The target is the thiol-disulfide oxidoreductase ResA from Pseudomonadota.

Target sequence: MRNNLASAMFAVSMWQRIGAVLAVAWLAASPAWGAAPGAPAPPFALADDAGTTVSLAALRGRVVYVDFWASWCTPCRLSFPWMGEMQRKYGAQGFTVVAVNVDKRKEDAARFLALTPGAFTIVYDPSGAVPAAYDVKGMPTSYLVDRRGTIVSVDTGFRDDAKAGLEARIRAVVEAR

Starting binder: MITIEEFFKLSFEEQRKYAQLFEEADANGGKGVTKEEDNQLSEYYHFYRLRLYRELKKARRRR

Predicted complex (target, then binder):
């Protein structure tokens, strides 16, 4: 762990940092590919229904359940009540759901919500750029993000028999600080 | 209409044709498609867009 090259020249000038920045950029450009457990969650800043921007960066310090959903997604109607329960149960401990809608047309999402309201934050990405950055391969897909912004788990689909395991993971991450 | 599983097996060019059907239906206000068909087209369109992002990313890396 001895790196005399960087420490010996640290006091010289600001251009010293150009070399270090390039080396860090190279290492930072080689993370785990895609949004896998252990990787940083891809950033987003998306508007809710009120036009308020919700960003993942502003939620640092919270455990964030990022859920991708669409109006045409039948299992999403099953996950919505469960996510509302998780928000209610763990919200005071710093847990928050951010449900990212991917419909091209916002009115399709509105019709879904009229029948299946969400008791949590709902944001919209009709461009599809955010689910592409997360490498979403099915619907719904959810990412449990810890307080430092690291993905702990990825779950595709939603089944009733998986709820207890999903909740146990949420509780463990919330309680781990 | 095909299942989403069958859609995933199609080539990128074939998938684009389904995305074009969604775009055409959307442009004419949904005339000639049922709500169920519109939902299916919307699903194809979504996953085509995600594949397009991946293909564009691959092309930039090769350049």
């Amino acid at each position: 762990m001895r790196n005399n090259l960087a420490s010996a020249m640290f006091a010289v000038s600001m251009w010293q940092r150009i070399g270090a920045v390039l080396a860090v950029a190279w290492l930072a450009a080689s993370p785990a590919w895609g949004a896998a457990p252990g990787a940083p969650a891809p950033p987003f800043a998306l508007a809710d229904d009120a036009g308020t921007t919700v960003s993942l960066a502003a939620l640092r310090g919270r455990v964030v359940y990022v859920d991708f959903w669409a109006s045409w997604c039948t299992p999403c109607r099953l996950s919505f009540p469960w996510m509302g329960e998780m928000q209610r149960k763990y919200g005071a401990q710093g847990f928050t759901v951010v449900a990212v809608n991917v419909d091209k047309r916002k009115e399709d999402a509105a019709r879904f919500l009229a029948l299946t309201p969400g008791a949590f934050t709902i944001v919209y990405d009709p461009s599809g750029a955010v689910p592409a950055a997360y490498d979403v391969k099915g619907m719904p897909t959810s990412y449990l993000v810890d307080r430092r912004g690291t993905i702990v788990s990825v779950d595709t689909g939603f089944r009733d028999d998986a709820k207890a395991g999903l909740e146990a993971r949420i509780r463990a991450v919330v309680e781990a600080r | 209409m095909i299942t989403i599983e069958e859609f995933f097996k199609l080539s990128f060019e074939e998938q684009r044709k389904y995305a074009q059907l969604f775009e055409e239906a959307d442009a004419n206000g949904g005339k000639g498609v049922t709500k169920e068909e519109d939902n299916q087209l919307s699903e194809y369109y979504h996953f085509y867009r995600l594949r397009l992002y991946r293909e564009l990313k691959k092309a930039r890396r090769r350049r």

All structures and binding outcomes here are a computer model's predictions, not measurements.

## Mutant 1: E43L and L50W

In the starting binder, Glu43 rests against the target's Trp72, and Leu50 against its Pro131, Ala132 and Val136. With both swapped, the model rates binding far less likely. It finds no reliable placement for the mutant, so there are no new contacts to read. Tryptophan may be too bulky for leucine's spot, but either swap could be responsible. The starting binder remains the working design.

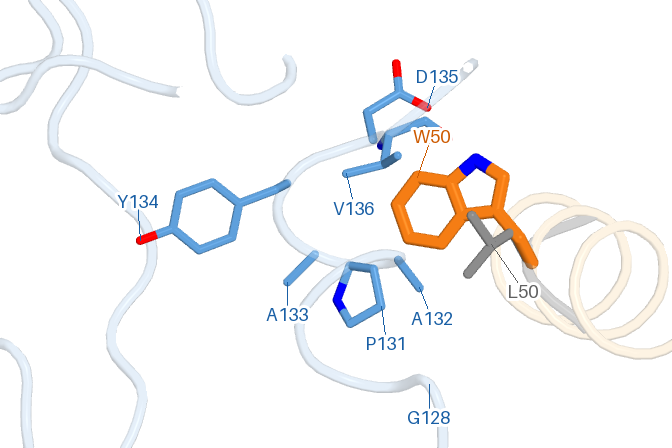
L50W laid onto the earlier pose, with the old side chain gray, the new one orange, and target residues including Pro131, Ala132 and Val136 blue. The close-ups each come from a single predicted structure, whose polar contacts are dashed; the text counts only contacts that most of the models share.

## Mutant 2: F22Y and S42F

Phe22, on the binder's second helix, lies against target Lys104 and Arg105, while Ser42, on the third, touches target Trp72. This mutant is predicted to be much less likely to bind. Its position on the target is uncertain. A phenyl ring may crowd the space of a small serine, though the pair does not isolate that effect.

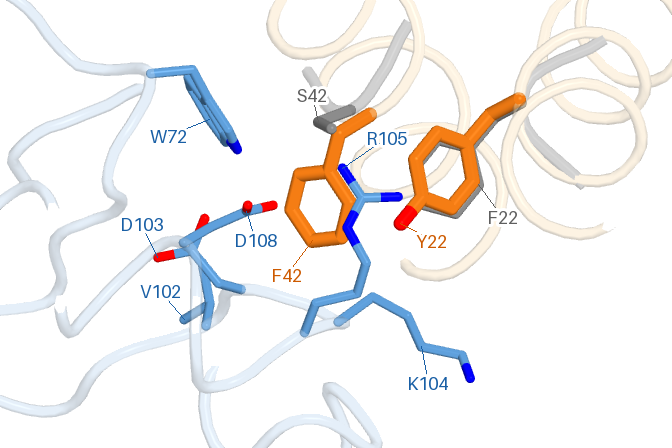
S42F and F22Y overlaid on the earlier pose, near target Trp72, Lys104 and Arg105.

## Mutant 3: D38E

The binder's Asp38 forms a salt bridge with target Arg105 and sits near the like charge of target Asp108. One extra methylene makes binding far less likely, by the model. Glu38 keeps the bridge, and the binder even adds a salt bridge from Asp26 to target Lys104 and a hydrogen bond from Arg49 to the backbone of target Pro126. These contacts do not explain the loss.

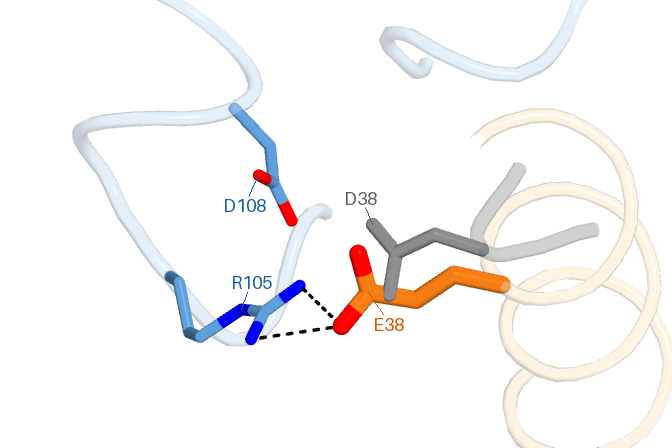
D38E beside target Arg105 and Asp108.

## Mutant 4: R49H and L50S

Binder Arg49 hydrogen-bonds to the backbone of target Ser127, and its neighbor Leu50 covers the target's Pro131, Ala132 and Val136. The predicted chance of binding falls sharply, and no dependable pose emerges. Serine probably covers this nonpolar patch poorly, and histidine may lack arginine's reach.

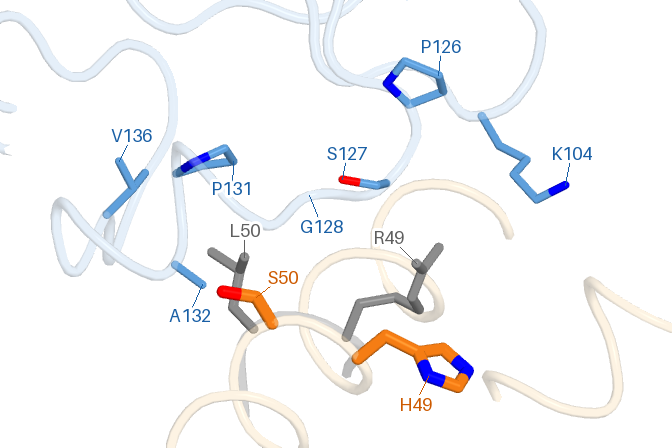
L50S and R49H placed on the earlier pose, with target Ser127, Pro131, Ala132 and Val136.

## Mutant 5: E43L and Y53L

Binder Glu43 touches target Trp72. Binder Tyr53 lies over the target's Gly128, Ala129 and Ala132 and hydrogen-bonds to its Ser127 backbone. The model judges the double swap much less likely to bind and cannot place it with confidence. Leucine has neither tyrosine's flat ring nor its hydroxyl, which may matter, but E43L could also contribute.

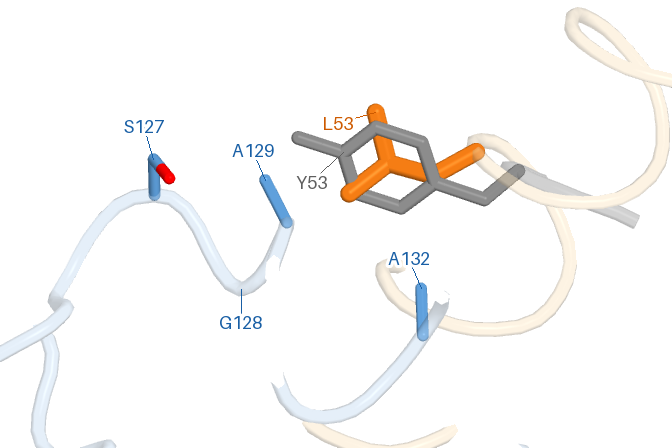
Y53L with target Ser127, Gly128, Ala129 and Ala132.

## Mutant 6: F47W

The binder's Phe47 meets Trp72, Lys137 and Gly138 in the target's loops. With tryptophan here, the design is far more likely to bind, by the model. Trp47 keeps those partners and also reaches target Val136 and Met139, suggesting that the larger ring fills the site better. Elsewhere, binder Ser42 and Arg49 gain hydrogen bonds to target Arg105 and the Pro126 backbone, respectively, while binder His46 leaves target Pro131. This mutant becomes the working design.

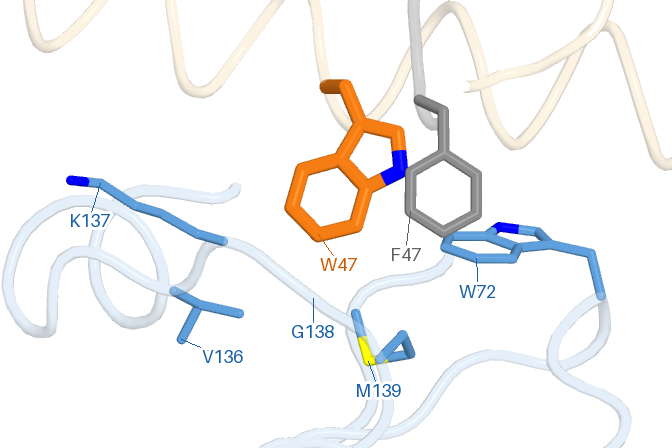
F47W among target Trp72, Val136, Lys137, Gly138 and Met139.

## Mutant 7: Y45N

Binder Tyr45 leans on target Lys104. Binding becomes much less likely in the prediction. Asn45 only grazes the lysine, and the hydrogen bonds from binder Ser42 and Tyr53 disappear. New contacts, including a salt bridge from binder Glu23 to Lys104, do not compensate. The ring probably gives lysine's hydrocarbon stem a surface that a short amide cannot.

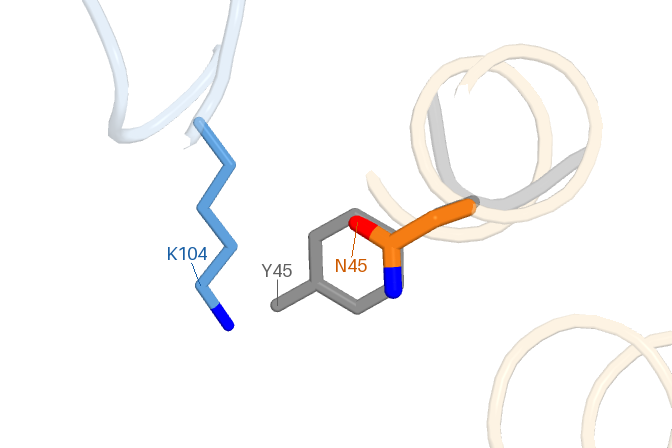
Y45N next to target Lys104.

## Mutant 8: E43P and L50V

These swaps replace binder Glu43, beside target Trp72, and binder Leu50, on the nonpolar patch around target Pro131. By the model, the result is far less likely to bind. No trustworthy pose is available to explain why. Proline may disrupt the third helix, and the shorter valine may fall short of the patch.

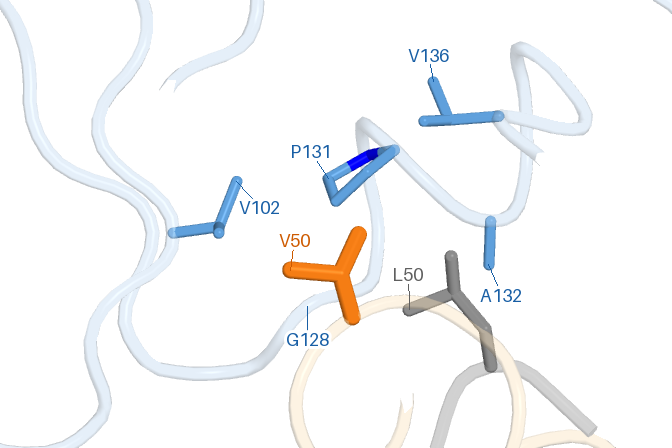
L50V superimposed on the earlier pose, near target Pro131, Ala132 and Val136.

## Mutant 9: K35R and K58E

Binder Lys35 sits close to the like charge of target Arg111, and binder Lys58 has no lasting target contact. Together the swaps make predicted binding more likely. The binder shifts, and Arg35 lies against Arg111 despite the positive charges there and on target Arg105. Glu58 still has no steady partner. Arginine's flat guanidinium group may pack better, or the binder's lower net charge may suit this basic region, so neither swap gets sole credit. Both enter the working design.

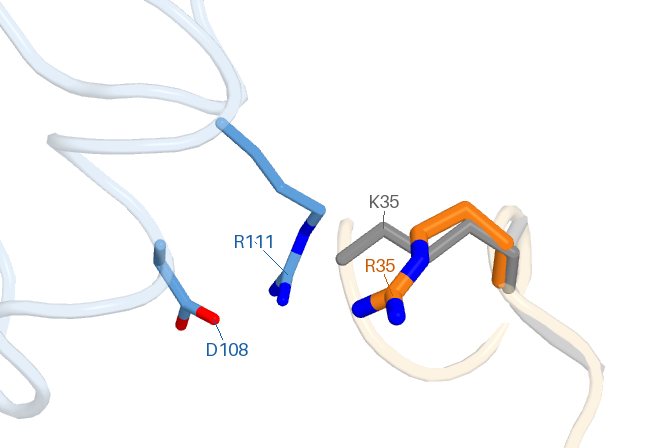
K35R near target Asp108 and Arg111, with the old binder laid onto the new pose.

## Mutant 10: R16E and R51P

Neither Arg16 nor Arg51 of the binder touches the target consistently. The model finds this mutant much less likely to bind and gives it no reliable pose. A plausible cause is Pro51, which cannot donate a backbone hydrogen bond and may bend the helix carrying Trp47, Leu50 and Tyr53. An effect of R16E cannot be excluded.

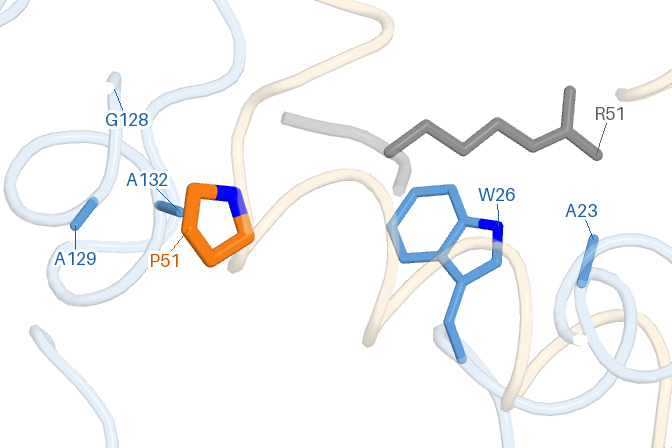
R51P laid onto the earlier pose, with target Trp26, Ala129 and Ala132.

## Mutant 11: Y45W and L50W

Binder Tyr45 contacts target Lys104, and binder Leu50 contacts target Pro131, Ala132 and Val136. Enlarging both greatly lowers the modelled likelihood of binding. Trp45 stays on Lys104, but Trp50 trades Ala132 and Val136 for target Trp72, Val102 and Met139. The binder moves, gaining some polar contacts while its Phe22 loses Lys104 and its Ser42 loses the bond to Arg105. The added bulk seems to force a less favorable seating.

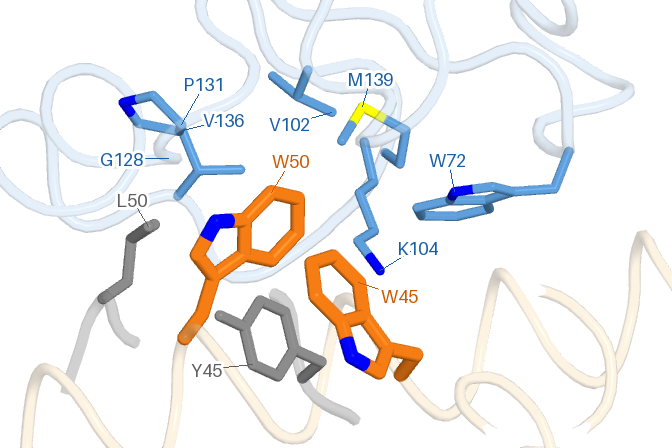
L50W and Y45W with target Trp72, Val102, Lys104, Pro131 and Met139.

## Mutant 12: N39D and H46F

Binder Asn39 touches target Trp72, and binder His46 sits among target Trp72, Val102 and Met139. This pair is more likely to bind, according to the model. In a shifted pose, Asp39 stays on Trp72, and Phe46 adds target Pro131 to histidine's partners. Binder Trp47 and Arg49 give up packing against target Met139 and Ser127, respectively. Phenylalanine plausibly suits the hydrophobic pocket better than polar histidine, although Asp39 may help too. The working design takes both swaps.

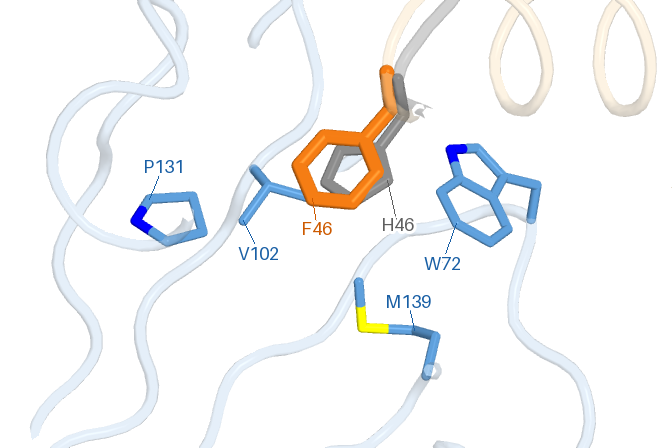
H46F among target Trp72, Val102, Pro131 and Met139.

## Mutant 13: F22W

Binder Phe22 lies along target Lys104 and Arg105. Tryptophan leaves the predicted chance of binding about the same. Trp22 touches the same two residues, while binder Ser42 loses its hydrogen bond to Arg105. The larger ring apparently finds nothing more to use, and the working design keeps Phe22.

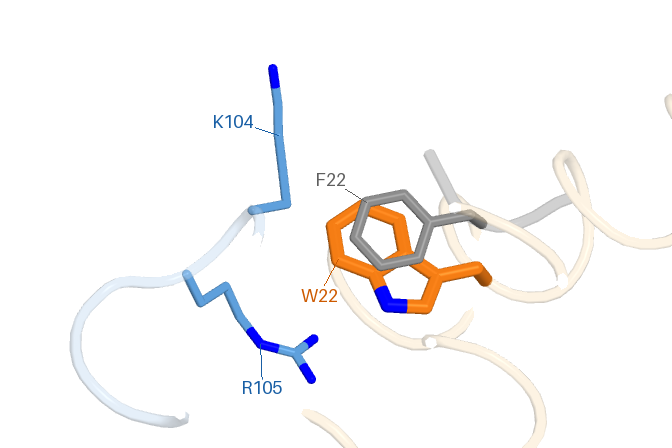
F22W beside target Lys104 and Arg105.

## Mutant 14: F46W and R61Y

Binder Phe46 occupies the pocket beside target Trp72, and binder Arg61 just brushes target Leu27 and Ala28. The model makes this mutant far less likely to bind. Trp46 additionally reaches target Val136, and Tyr61 has no stable contact. As the pose shifts, the binder's Trp47 loses Val136, its Leu50 loses Pro131, and its Tyr53 loses the bond to Ser127. An oversized ring at 46 may be displacing its neighbors.

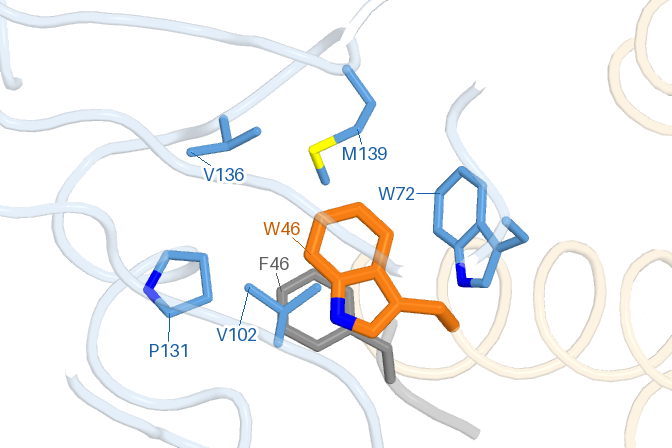
F46W with target Trp72, Val102, Pro131, Val136 and Met139.

## Mutant 15: F22Y and R61E

Binder Phe22 rests on target Lys104 and Arg105, while binder Arg61 skims target Leu27 and Ala28. Predicted binding is about as likely as before, so neither swap is kept. Tyr22 retains both partners, and Glu61 has no steady one. This tolerance of tyrosine points to S42F as the likelier problem in mutant 2.

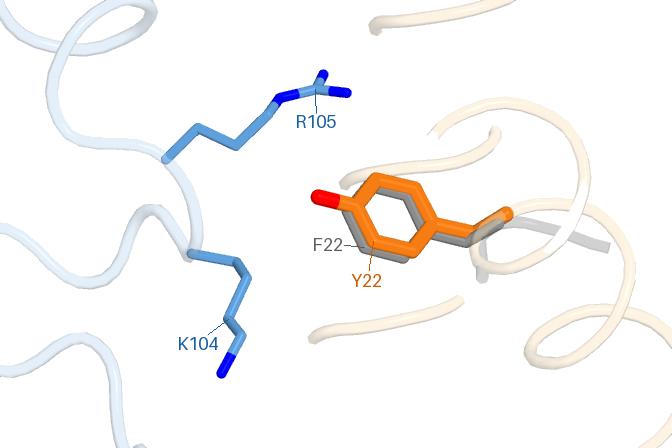
F22Y alongside target Lys104 and Arg105.

## Mutant 16: F22L and R61K

The same binder residues change: Phe22, against target Lys104 and Arg105, and Arg61, at the edge of target Leu27 and Ala28. The model sees little difference in the likelihood of binding, and the working design stands. Leu22 makes only faint contact, Lys61 makes none that lasts, and binder Asp26 gains a salt bridge to Lys104. Either the ring contributes little or the new bridge offsets its loss.

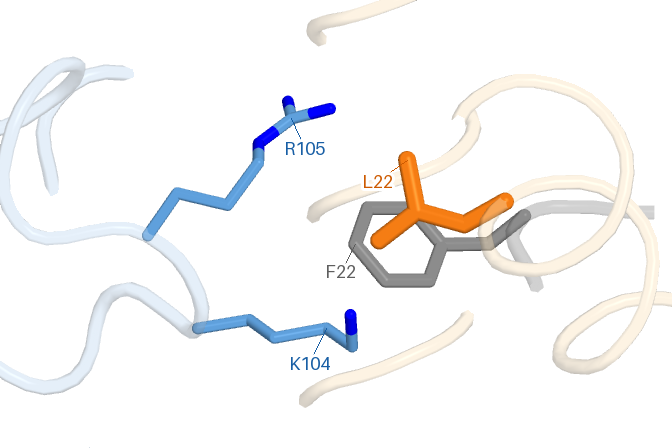
F22L near target Lys104 and Arg105.

## Mutant 17: E43Y and Y53V

Binder Glu43 contacts target Trp72, and binder Tyr53 spans target Ser127, Gly128, Ala129 and Ala132. With these swaps, the design is computed to be much less likely to bind. Tyr43 still meets Trp72, but Val53 keeps only Ala132. Losing tyrosine's coverage and hydrogen bond probably outweighs a new salt bridge from binder Arg54 to target Asp135, though E43Y may share the blame.

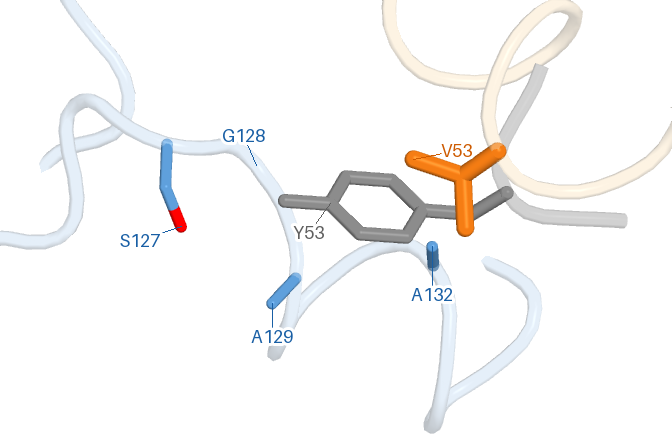
Y53V with target Ser127, Gly128, Ala129 and Ala132.

## Mutant 18: S42I

Binder Ser42 hydrogen-bonds to target Arg105. Isoleucine makes binding far less likely in the model. Ile42 presses against target Trp72 and Arg105 without that bond, while binder Phe22 and Arg35 lose their packing against target Arg105 and Arg111, respectively. Since mutant 13 loses the same bond at no clear cost, crowding is the likelier explanation.

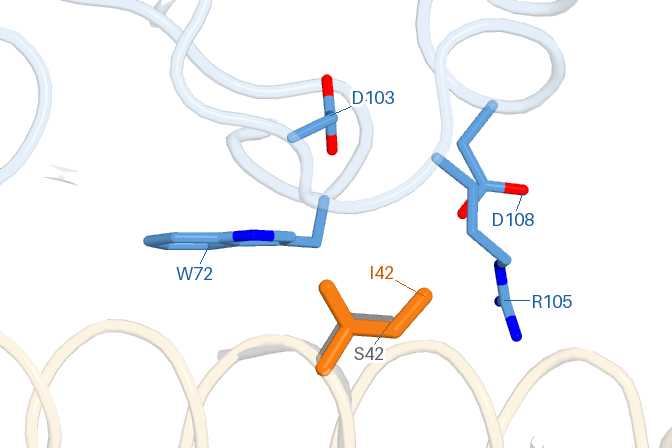
S42I among target Trp72, Asp103, Arg105 and Asp108.

## What the target wants

The best design carries K35R, N39D, H46F, F47W and K58E. By the model, it has a confident interface and is far more likely to bind than the starting binder.

Final binder: MITIEEFFKLSFEEQRKYAQLFEEADANGGKGVTREEDDQLSEYYFWYRLRLYRELKEARRRR

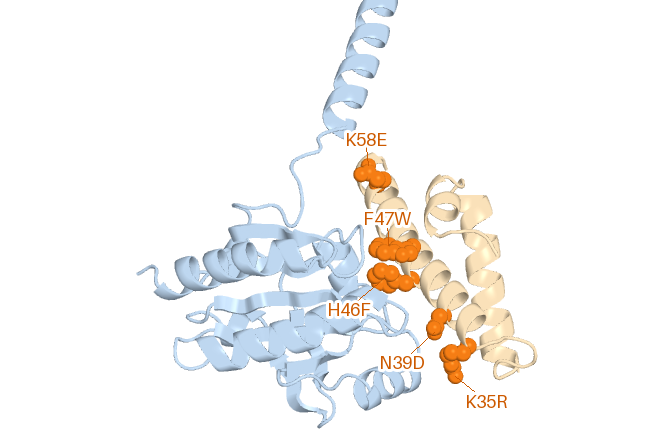
The final complex, with the target pale blue, the binder pale orange, and side chains that differ from the start as orange spheres.

The predictions favor an unbroken third helix with closely fitted nonpolar side chains at binder positions 46, 47, 50 and 53. Tryptophan at 47, against target Trp72 and the loop from Val136 to Gly138, has the clearest support. Paired swaps suggest phenylalanine at 46 for the hydrophobic pocket, leucine at 50 for target Pro131, Ala132 and Val136, and tyrosine at 53 to reach the target's Ser127 backbone.

Facing the target's basic Lys104, Arg105 and Arg111, the favored binder has tyrosine at 45, a small serine at 42, and aspartates at 26 and 38 that pair with Arg105. Its Arg35, Asp39 and Glu58 are supported only as members of pairs. Binder positions 22 and 61 appear tolerant, while Glu43 is never changed alone.

The predictions argue against extra bulk at 42, a longer acid at 38 and a short polar residue at 45. With less certainty about the individual swaps, they also disfavor tryptophan at 46 or 50, smaller side chains at 50 or 53, and proline within the third helix.